# Step notes: a 76-residue minibinder against a Hymenobacter STAS/SEC14 domain

The target is a STAS/SEC14 domain-containing protein from Hymenobacter.

Target sequence: MSLLPTLSFYTVLHQPSPPLLTGISQRALHAEEITETCEVLLAAAARHHCPYWLLDGRANPCEQPATLHEWMREDYFPRVRAVLGRQPQVAFLVAPNLWPGLPQRGYGPPHCWESTMLHAAWFCEEDPAQAWLRRQRARLGFSCAG

Starting minibinder, the first reference: GSSAAAAALSWAGLWASAIKEDILEELAEEEEDKDEEYRELKREVLSEFAEMKKNGEKRFSAEFQAKLRRVLELRR

Computed backbone of the complex, before any changes:
């Protein structure tokens, strides 16, 4: 089986039971590395058909050009949705020192947002993020027997 | 300059902004026969979003996000 693309600055791990795709920033990412990261996640999601993602950005507190979010909405999200055939459930880990400032910087309070394309939630600790993903697996009537 | 910093978002913020824009576009395409409170708040939120796009504003204020969340609560 061919291996997924690998990046020195971003780790992608998959576990089949319970199903989880984990992405981990190894350091602060440059703007051009953001799209590479997104594409590696898409490739992993395509290979494993895993709609439950934990994206650990605690090592990447840096801000990026905002224009990338337009590409994400117009191109990337539809491709992820199409590859998975269903709405992904994505939990983010945010560096703790960024957490108090999220509402003032316009990210909003630490809770979910959901569109047709994905359902996402933000956390500063892994345990709550895993609990949220566990609830999504249970809520979707999903018995991930494996 | 004073305008350059307004365009920056963290990794988590990029995802958050993208999903909220996705929600706003879905609301704009929606045909709903809802009560006046919903219609009025939805119109307000979409108008503010249009103004933000016109000005190149990429960040959502805490106040705007609260309004958007309220619209979504009323939608149900």
């Amino acid at each position: 089986m061919s291996l997924l693309p690998t990046l020195s600055f971003y780790t992608v791990l998959h576990q089949p039971s319970p199903p989880l795709l984990t992405g981990i920033s190894q350091r602060a990412l440059h703007a051009e590395e953001i799209t590479e990261t997104c594409e590696v996640l898409l490739a992993a999601a395509a290979r494993h058909h895993c709609p439950y993602w934990l994206l650990d950005g605690r090592a990447n507190p840096c801000e990026q050009p905002a224009t990338l979010h337009e590409w994400m909405r117009e191109d990337y999200f539809p491709r992820v949705r199409a590859v998975l055939g269903r709405q992904p459930q994505v939990a983010f880990l945010v560096a703790p020192n960024l957490w108090p400032g999220l509402p003032q910087r316009g990210y909003g309070p630490p809770h979910c947002w959901e569109s047709t394309m994905l359902h996402a939630a933000w956390f500063c600790e892994e345990d709550p993020a895993q609990a949220w993903l566990r609830r999504q697996r249970a809520r979707l009537g999903f018995s991930c027997a494996g | 300059g004073s305008s350059a910093a307004a365009a920056a978002l963290s990794w988590a913020g990029l995802w958050a902004s993208a999903i909220k824009e996705d929600i706003l576009e879905e609301l704009a395409e929606e045909e709903e026969d809802k009560d006046e409170e919903y219609r009025e708040l939805k119109r307000e939120v979409l108008s503010e979003f249009a103004e933000m796009k016109k000005n190149g504003e990429k960040r959502f204020s805490a106040e705007f996000q609260a309004k958007l969340r309220r619209v979504l609560e009323l939608r149900r």

Every structure here is a computed model, and every effect on binding is an estimate from such models that no experiment has tested.

1. The first step makes the substitutions A18W/Q65T in the binder. The predicted effect is strongly negative, and the reference stays as it was. In the reference, A18 on helix 1 touches the target's H69 and F77, while Q65 on helix 3 hydrogen-bonds to the backbone of the target's G106 and G108 and rests on G106 and W113. The variant gives no reliable placement on the target, so no new contacts can be read. A likely reason is bulk: tryptophan is far larger than the alanine it replaces. The two substitutions are not separated here.

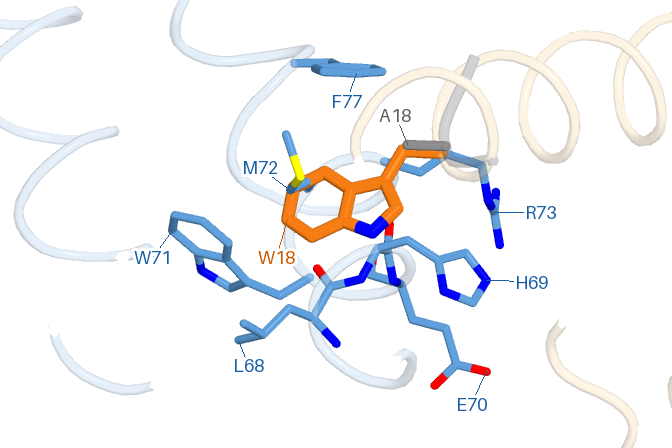
Close-up of A18W laid onto the earlier design's pose, old side chain gray, new one orange, and target residues including H69, M72, R73 and F77 blue. Each close-up shows one of several predicted models, with close polar atoms joined by dashes; the discussion ignores those that don't recur across predictions.

2. Next comes K20M, a single substitution on helix 1 of the binder. The predicted effect is positive, and the variant becomes the reference. Both K20 and M20 lie against the target's W113, so the partner is the same and only the chemistry differs. Methionine is uncharged and greasy, which probably suits an aromatic neighbor better than lysine's charge does. Nearby, the binder's S17 now hydrogen-bonds to the target's H69, and the binder's D22 gives up its contacts with S115.

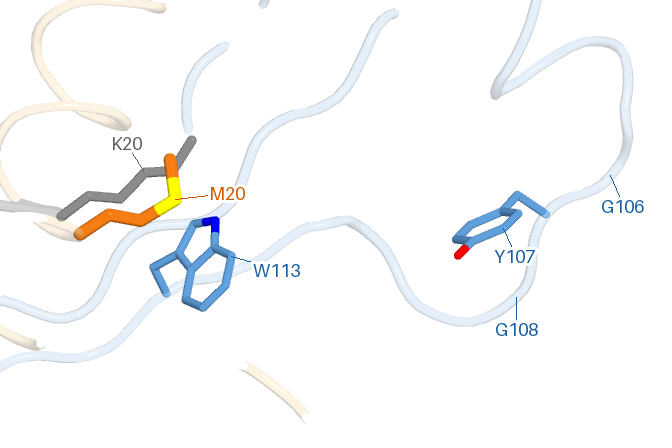
Close-up of K20M, with the target's G106, Y107, G108 and W113.

3. Three helix 1 substitutions are made together, W11F/W15M/A18I. The predicted effect is negative, and the reference is kept. W11 in the reference covers the target's I34, T37, C38 and M72; F11 keeps I34 and M72, adds F92, and loses T37 and C38. W15 sits among L55, M72, Y76, F77, V90, F92 and L118, of which M15 retains only M72, F77 and F92. I18, by contrast, reaches more of the target than A18 did, adding H69 and M72. The loss of aromatic surface at 11 and 15 may outweigh that gain, though the step cannot assign blame.

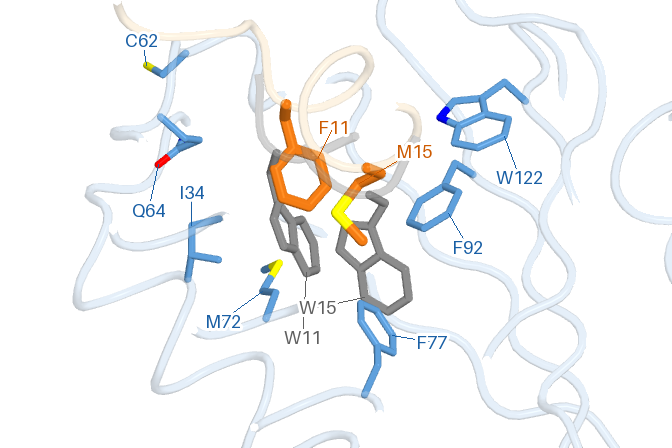
Close-up of W11F and W15M, with target residues including I34, M72, F77 and F92.

4. A8P/A18I/D22M combines one loop substitution with two on helix 1. The predicted effect is positive, and all three are carried forward. P8 rests on the target's E63 just as A8 did. I18 packs against H69, M72, R73 and F77, where A18 had only R73 and F77 plus a backbone hydrogen bond to H69. D22 gives up a salt bridge with the target's R73, and M22 lies on F77 and M117 instead. Extra nonpolar contact probably repays the lost charge pair, but the three substitutions share the result.

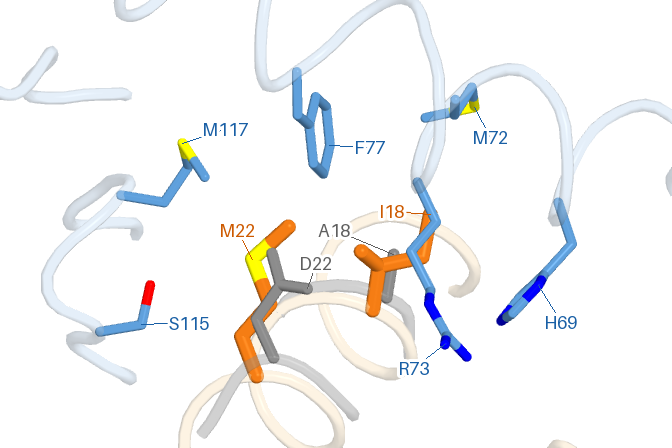
Close-up of A18I and D22M, with the target's H69, M72, R73, F77, S115 and M117.

5. L14A/W15R alters two neighboring residues on helix 1 of the binder. The predicted effect is strongly negative, so the reference does not change. L14 packs on the target's Q64, L68, H69 and M72, and W15 fills a mostly nonpolar site formed by W53, L55, M72, F77, V90, F92 and L118. With both replaced, the model finds no dependable pose. Arginine would bring a charge into greasy surroundings, which is a plausible cause, while alanine removes most of the side chain at 14. Their shares remain unknown.

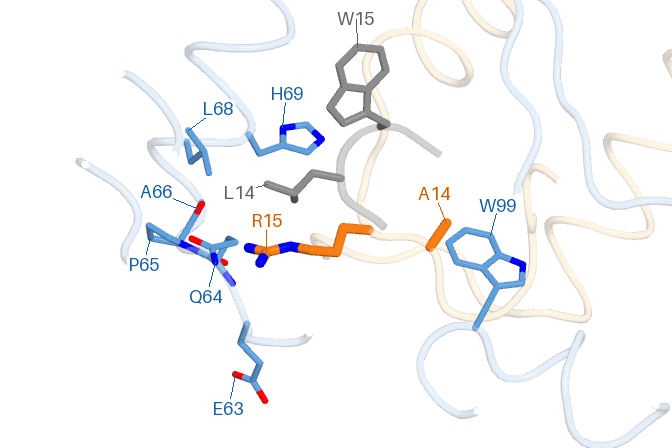
Close-up of W15R and L14A laid onto the earlier design's pose, with target residues including Q64, L68 and H69.

6. E26K reverses the charge of a single residue on helix 1. The predicted effect is strongly negative, and the reference stands. E26 packs on the target's S115 and T116 and hydrogen-bonds to T116 through both that residue's side chain and its backbone. The lysine variant yields no trustworthy pose. Because this substitution is made alone, the loss belongs to it, and the likeliest reading is that lysine cannot replace the hydrogen bonds glutamate makes here.

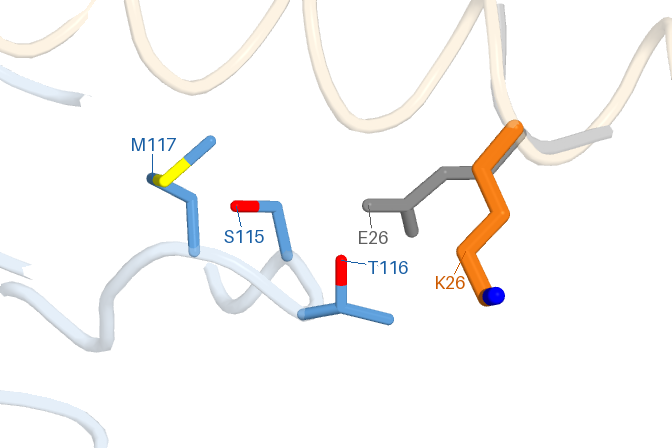
Close-up of E26K laid onto the earlier design's pose, with the target's S115, T116 and M117.

7. S17H puts a larger, aromatic side chain on helix 1. The predicted effect is neutral, and the reference is retained. S17 makes only marginal contact with the target's H69, whereas H17 packs against it properly. At the same time the binder's K58, in a loop, loses its own contact with H69. One contact seems to be exchanged for another, which would fit the lack of change.

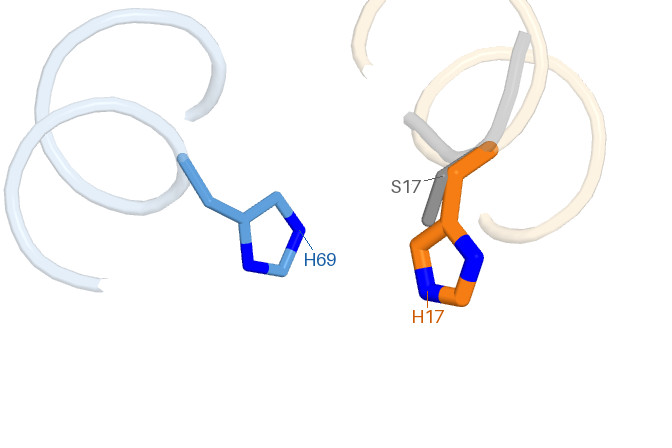
Close-up of S17H, with the target's H69.

8. I19F enlarges a nonpolar residue on helix 1. The predicted effect is strongly negative, and the reference is unchanged. I19 touches the target's W113, E114 and L118; F19 keeps all three and adds S115 and A120. More contact at this position therefore does not mean a better prediction. Elsewhere, the binder's A12 loses its backbone hydrogen bond to W122, and W15 loses W53. The larger ring may be too big for the site and disturb its neighbors.

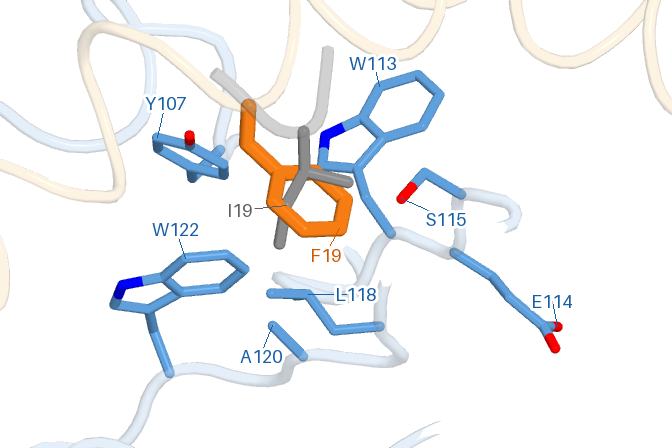
Close-up of I19F, with target residues including W113, E114, S115, L118 and A120.

9. E21L/I23K/L72M spans helix 1 and helix 3. The predicted effect is strongly negative, and the reference remains. E21 hydrogen-bonds to the target's H69 and forms a salt bridge with R73; L21 merely packs on R73. I23 lies on W113, E114 and S115, but K23 drops W113 and only grazes the other two. M72 of the binder does gain firmer contact with the target's W113. The binder's W11 also loses C38 and M72 of the target, and its L14 loses Q64. Losing polar partners at 21 and nonpolar contact at 23 may both matter, but the step does not divide them.

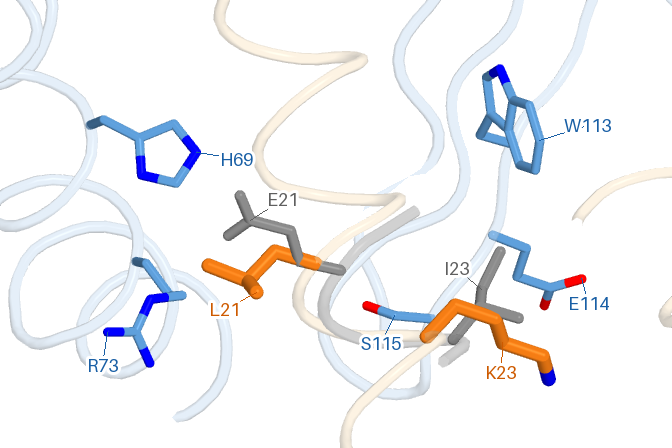
Close-up of I23K and E21L, with the target's H69, R73, W113, E114 and S115.

10. A12I/L14I places two isoleucines on helix 1. The predicted effect is negative, and neither is carried forward. A12 touches the target's F92 and makes a backbone hydrogen bond to W122. I12 packs on F92, V94 and W122, but that hydrogen bond is absent. I14 keeps Q64, L68 and H69 and loses M72. The binder's tryptophans also lose ground, W11 from T37 and L41, W15 from W53. Added bulk at 12 may disturb this tight region, though the change at 14 is mixed into the result.

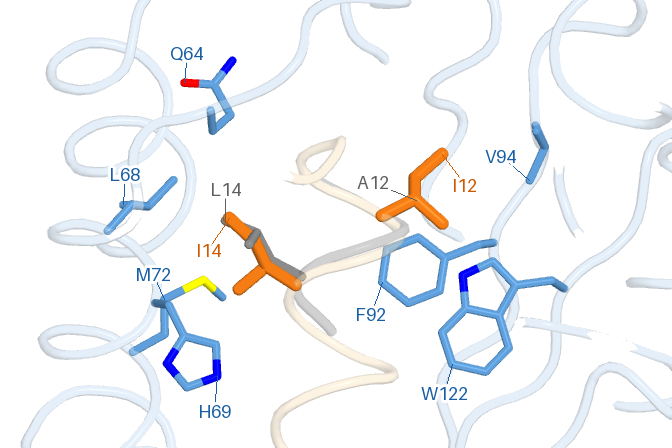
Close-up of L14I and A12I, with target residues including Q64, H69, M72, F92 and W122.

11. E21A tests the helix 1 glutamate by itself. The predicted effect is strongly negative, and the reference holds. E21 pairs with the target's R73 through a salt bridge and with H69 through a hydrogen bond; A21 has no lasting contact with the target. The binder's M22 moves onto R73, but it has no charge to offer. The loss of the charged and polar partners is the probable cause, and here no other substitution confuses the reading.

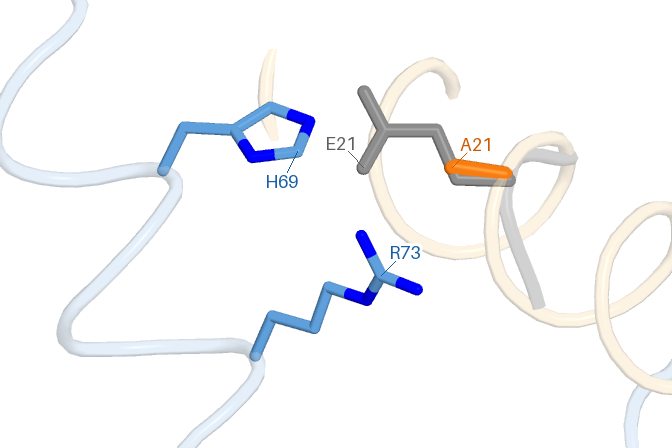
Close-up of E21A, with the target's H69 and R73.

12. S10N/I18T/K58D covers two loop positions and one on helix 1. The predicted effect is negative, and the reference is kept. S10 packs on the target's P61 and L98, while N10 hydrogen-bonds to Y107 instead. T18 retains M72, R73 and F77 but loses H69. K58 also rests on H69, and D58 finds no stable partner. The smaller, more polar side chain at 18 and the reversed charge at 58 are both possible causes, with no way to choose between them.

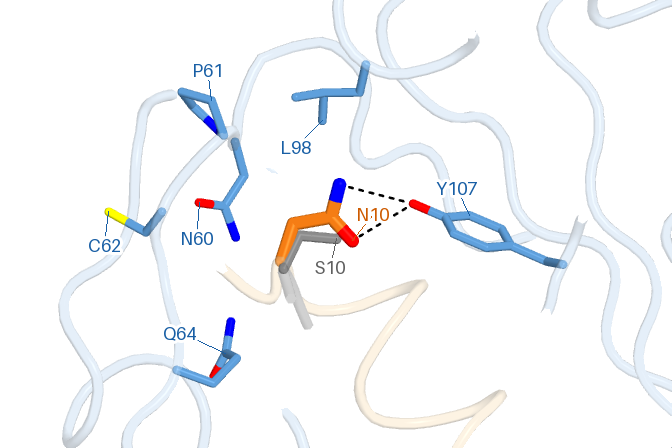
Close-up of S10N, with target residues including P61, L98 and Y107.

13. M22I/E25V/E26L replaces three neighboring helix 1 residues with nonpolar, branched ones. The predicted effect is strongly negative, and the reference stays. M22 packs on the target's F77 and M117, E25 forms a salt bridge with R73, and E26 holds T116 by hydrogen bonds while resting on S115 and T116. The variant has no credible pose. Removing two negative charges that have partners on the target is a reasonable suspect, although M22I may contribute.

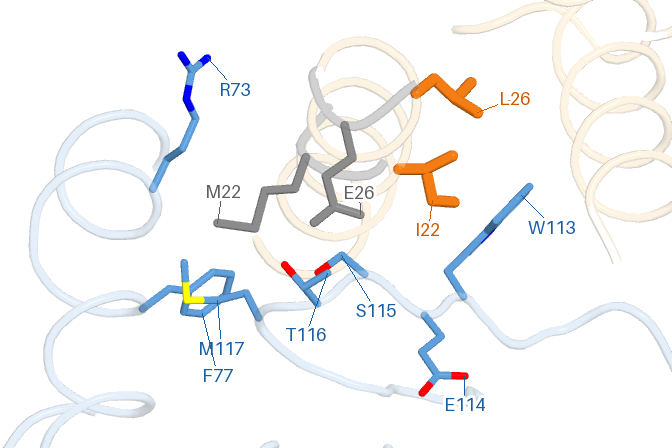
Close-up of M22I and E26L laid onto the earlier design's pose, with target residues including R73, F77, S115, T116 and M117.

14. L14M/L41A pairs a helix 1 substitution with one on helix 2. The predicted effect is positive, and both are carried forward. M14 packs on the target's Q64, L68 and H69, without the M72 contact that L14 had. Position 41 has no stable contact with the target before or after, so any effect from it would be indirect. The binder's I19 gains S115. These small shifts do not explain the gain, and the pair is not separated.

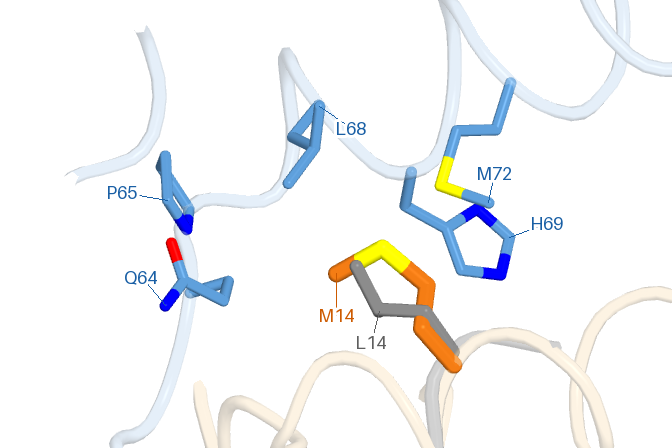
Close-up of L14M, with the target's Q64, P65, L68, H69 and M72.

15. L9F/W11F/L68F introduces three phenylalanines, in a loop, on helix 1 and on helix 3. The predicted effect is strongly negative, and the reference is unchanged. L9 shares a backbone-to-backbone hydrogen bond with the target's Q64; F9 packs on Y107 and lacks that bond. F11 keeps I34, C38, M72 and F92 but loses T37, and F68 still lies on W113. On helix 3 of the binder, Q65 loses W113 and R69 its hydrogen bond to the backbone of C112. The lost hydrogen bonds may be part of the cause, but no single substitution can be blamed.

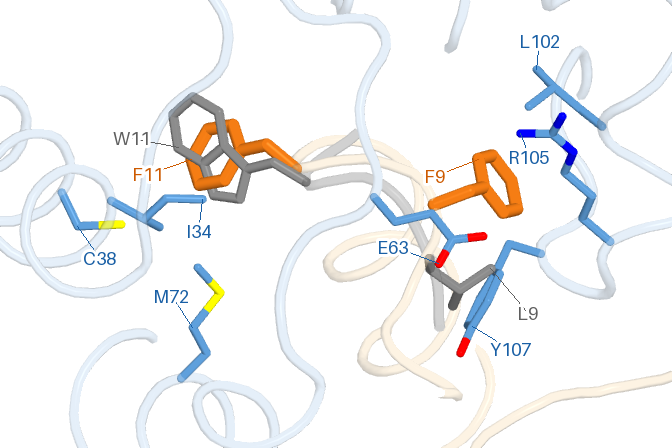
Close-up of W11F and L9F, with target residues including I34, C38, M72 and Y107.

16. A62P changes one residue on helix 3. The predicted effect is neutral, and A62 is retained. A62 has no stable contact with the target, and P62 only brushes P103. With so little at stake at the interface, a flat result is unsurprising.

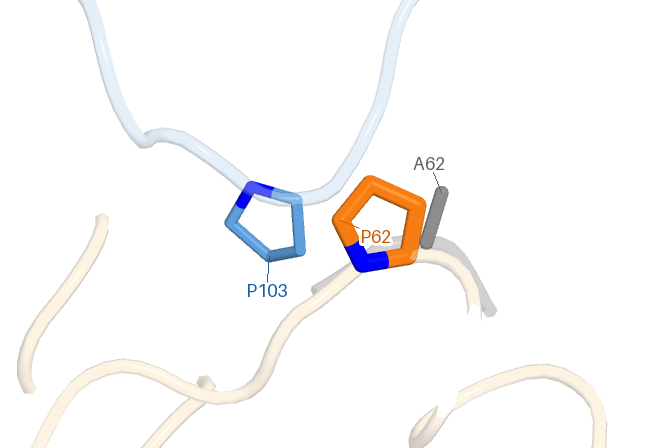
Close-up of A62P, with the target's P103.

The last reference is the overall best, and its predicted improvement over the starting design is large. It carries A8P/L14M/A18I/K20M/D22M/L41A.

Final sequence: GSSAAAAPLSWAGMWASIIMEMILEELAEEEEDKDEEYREAKREVLSEFAEMKKNGEKRFSAEFQAKLRRVLELRR

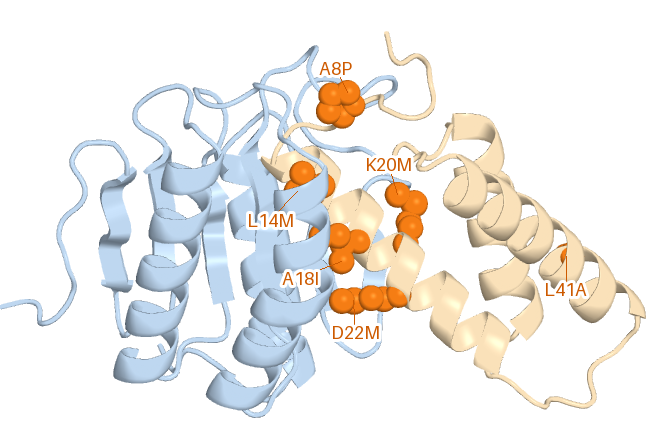
The whole final complex, target pale blue and binder pale orange, with the side chains that differ from the start as orange spheres.

What this target wants from a binder, as far as the predictions go, is a helix that is greasy on one face and acidic at a few exact points. W11 and W15 cover the nonpolar surface around the target's I34, M72, F77 and F92. The predictions favor keeping both tryptophans, since every step that replaces either one is negative, though always in company. Position 14 favors a long, flexible nonpolar side chain, leucine or methionine; alanine and isoleucine appear only in negative combinations.

Near the target's H69, R73 and F77, isoleucine at 18 and methionine at 22 belong to the best design, but A18I also sits in one negative group, so its own value is unproven. At 20, methionine against W113 is favored over lysine, on the evidence of a single substitution. At 19, isoleucine is favored over phenylalanine, so more bulk is best avoided there.

The clearest polar needs are E21, facing H69 and R73, and E26, facing S115 and T116. Each fails badly in the predictions when replaced alone, by alanine and by lysine respectively. E25 also pairs with R73, but its importance is untested in isolation. Positions 17 and 62 appear tolerant of the one change tried at each. Overall, the predictions favor filling the greasy surface without overfilling it, and keeping the acidic residues that have partners on the target.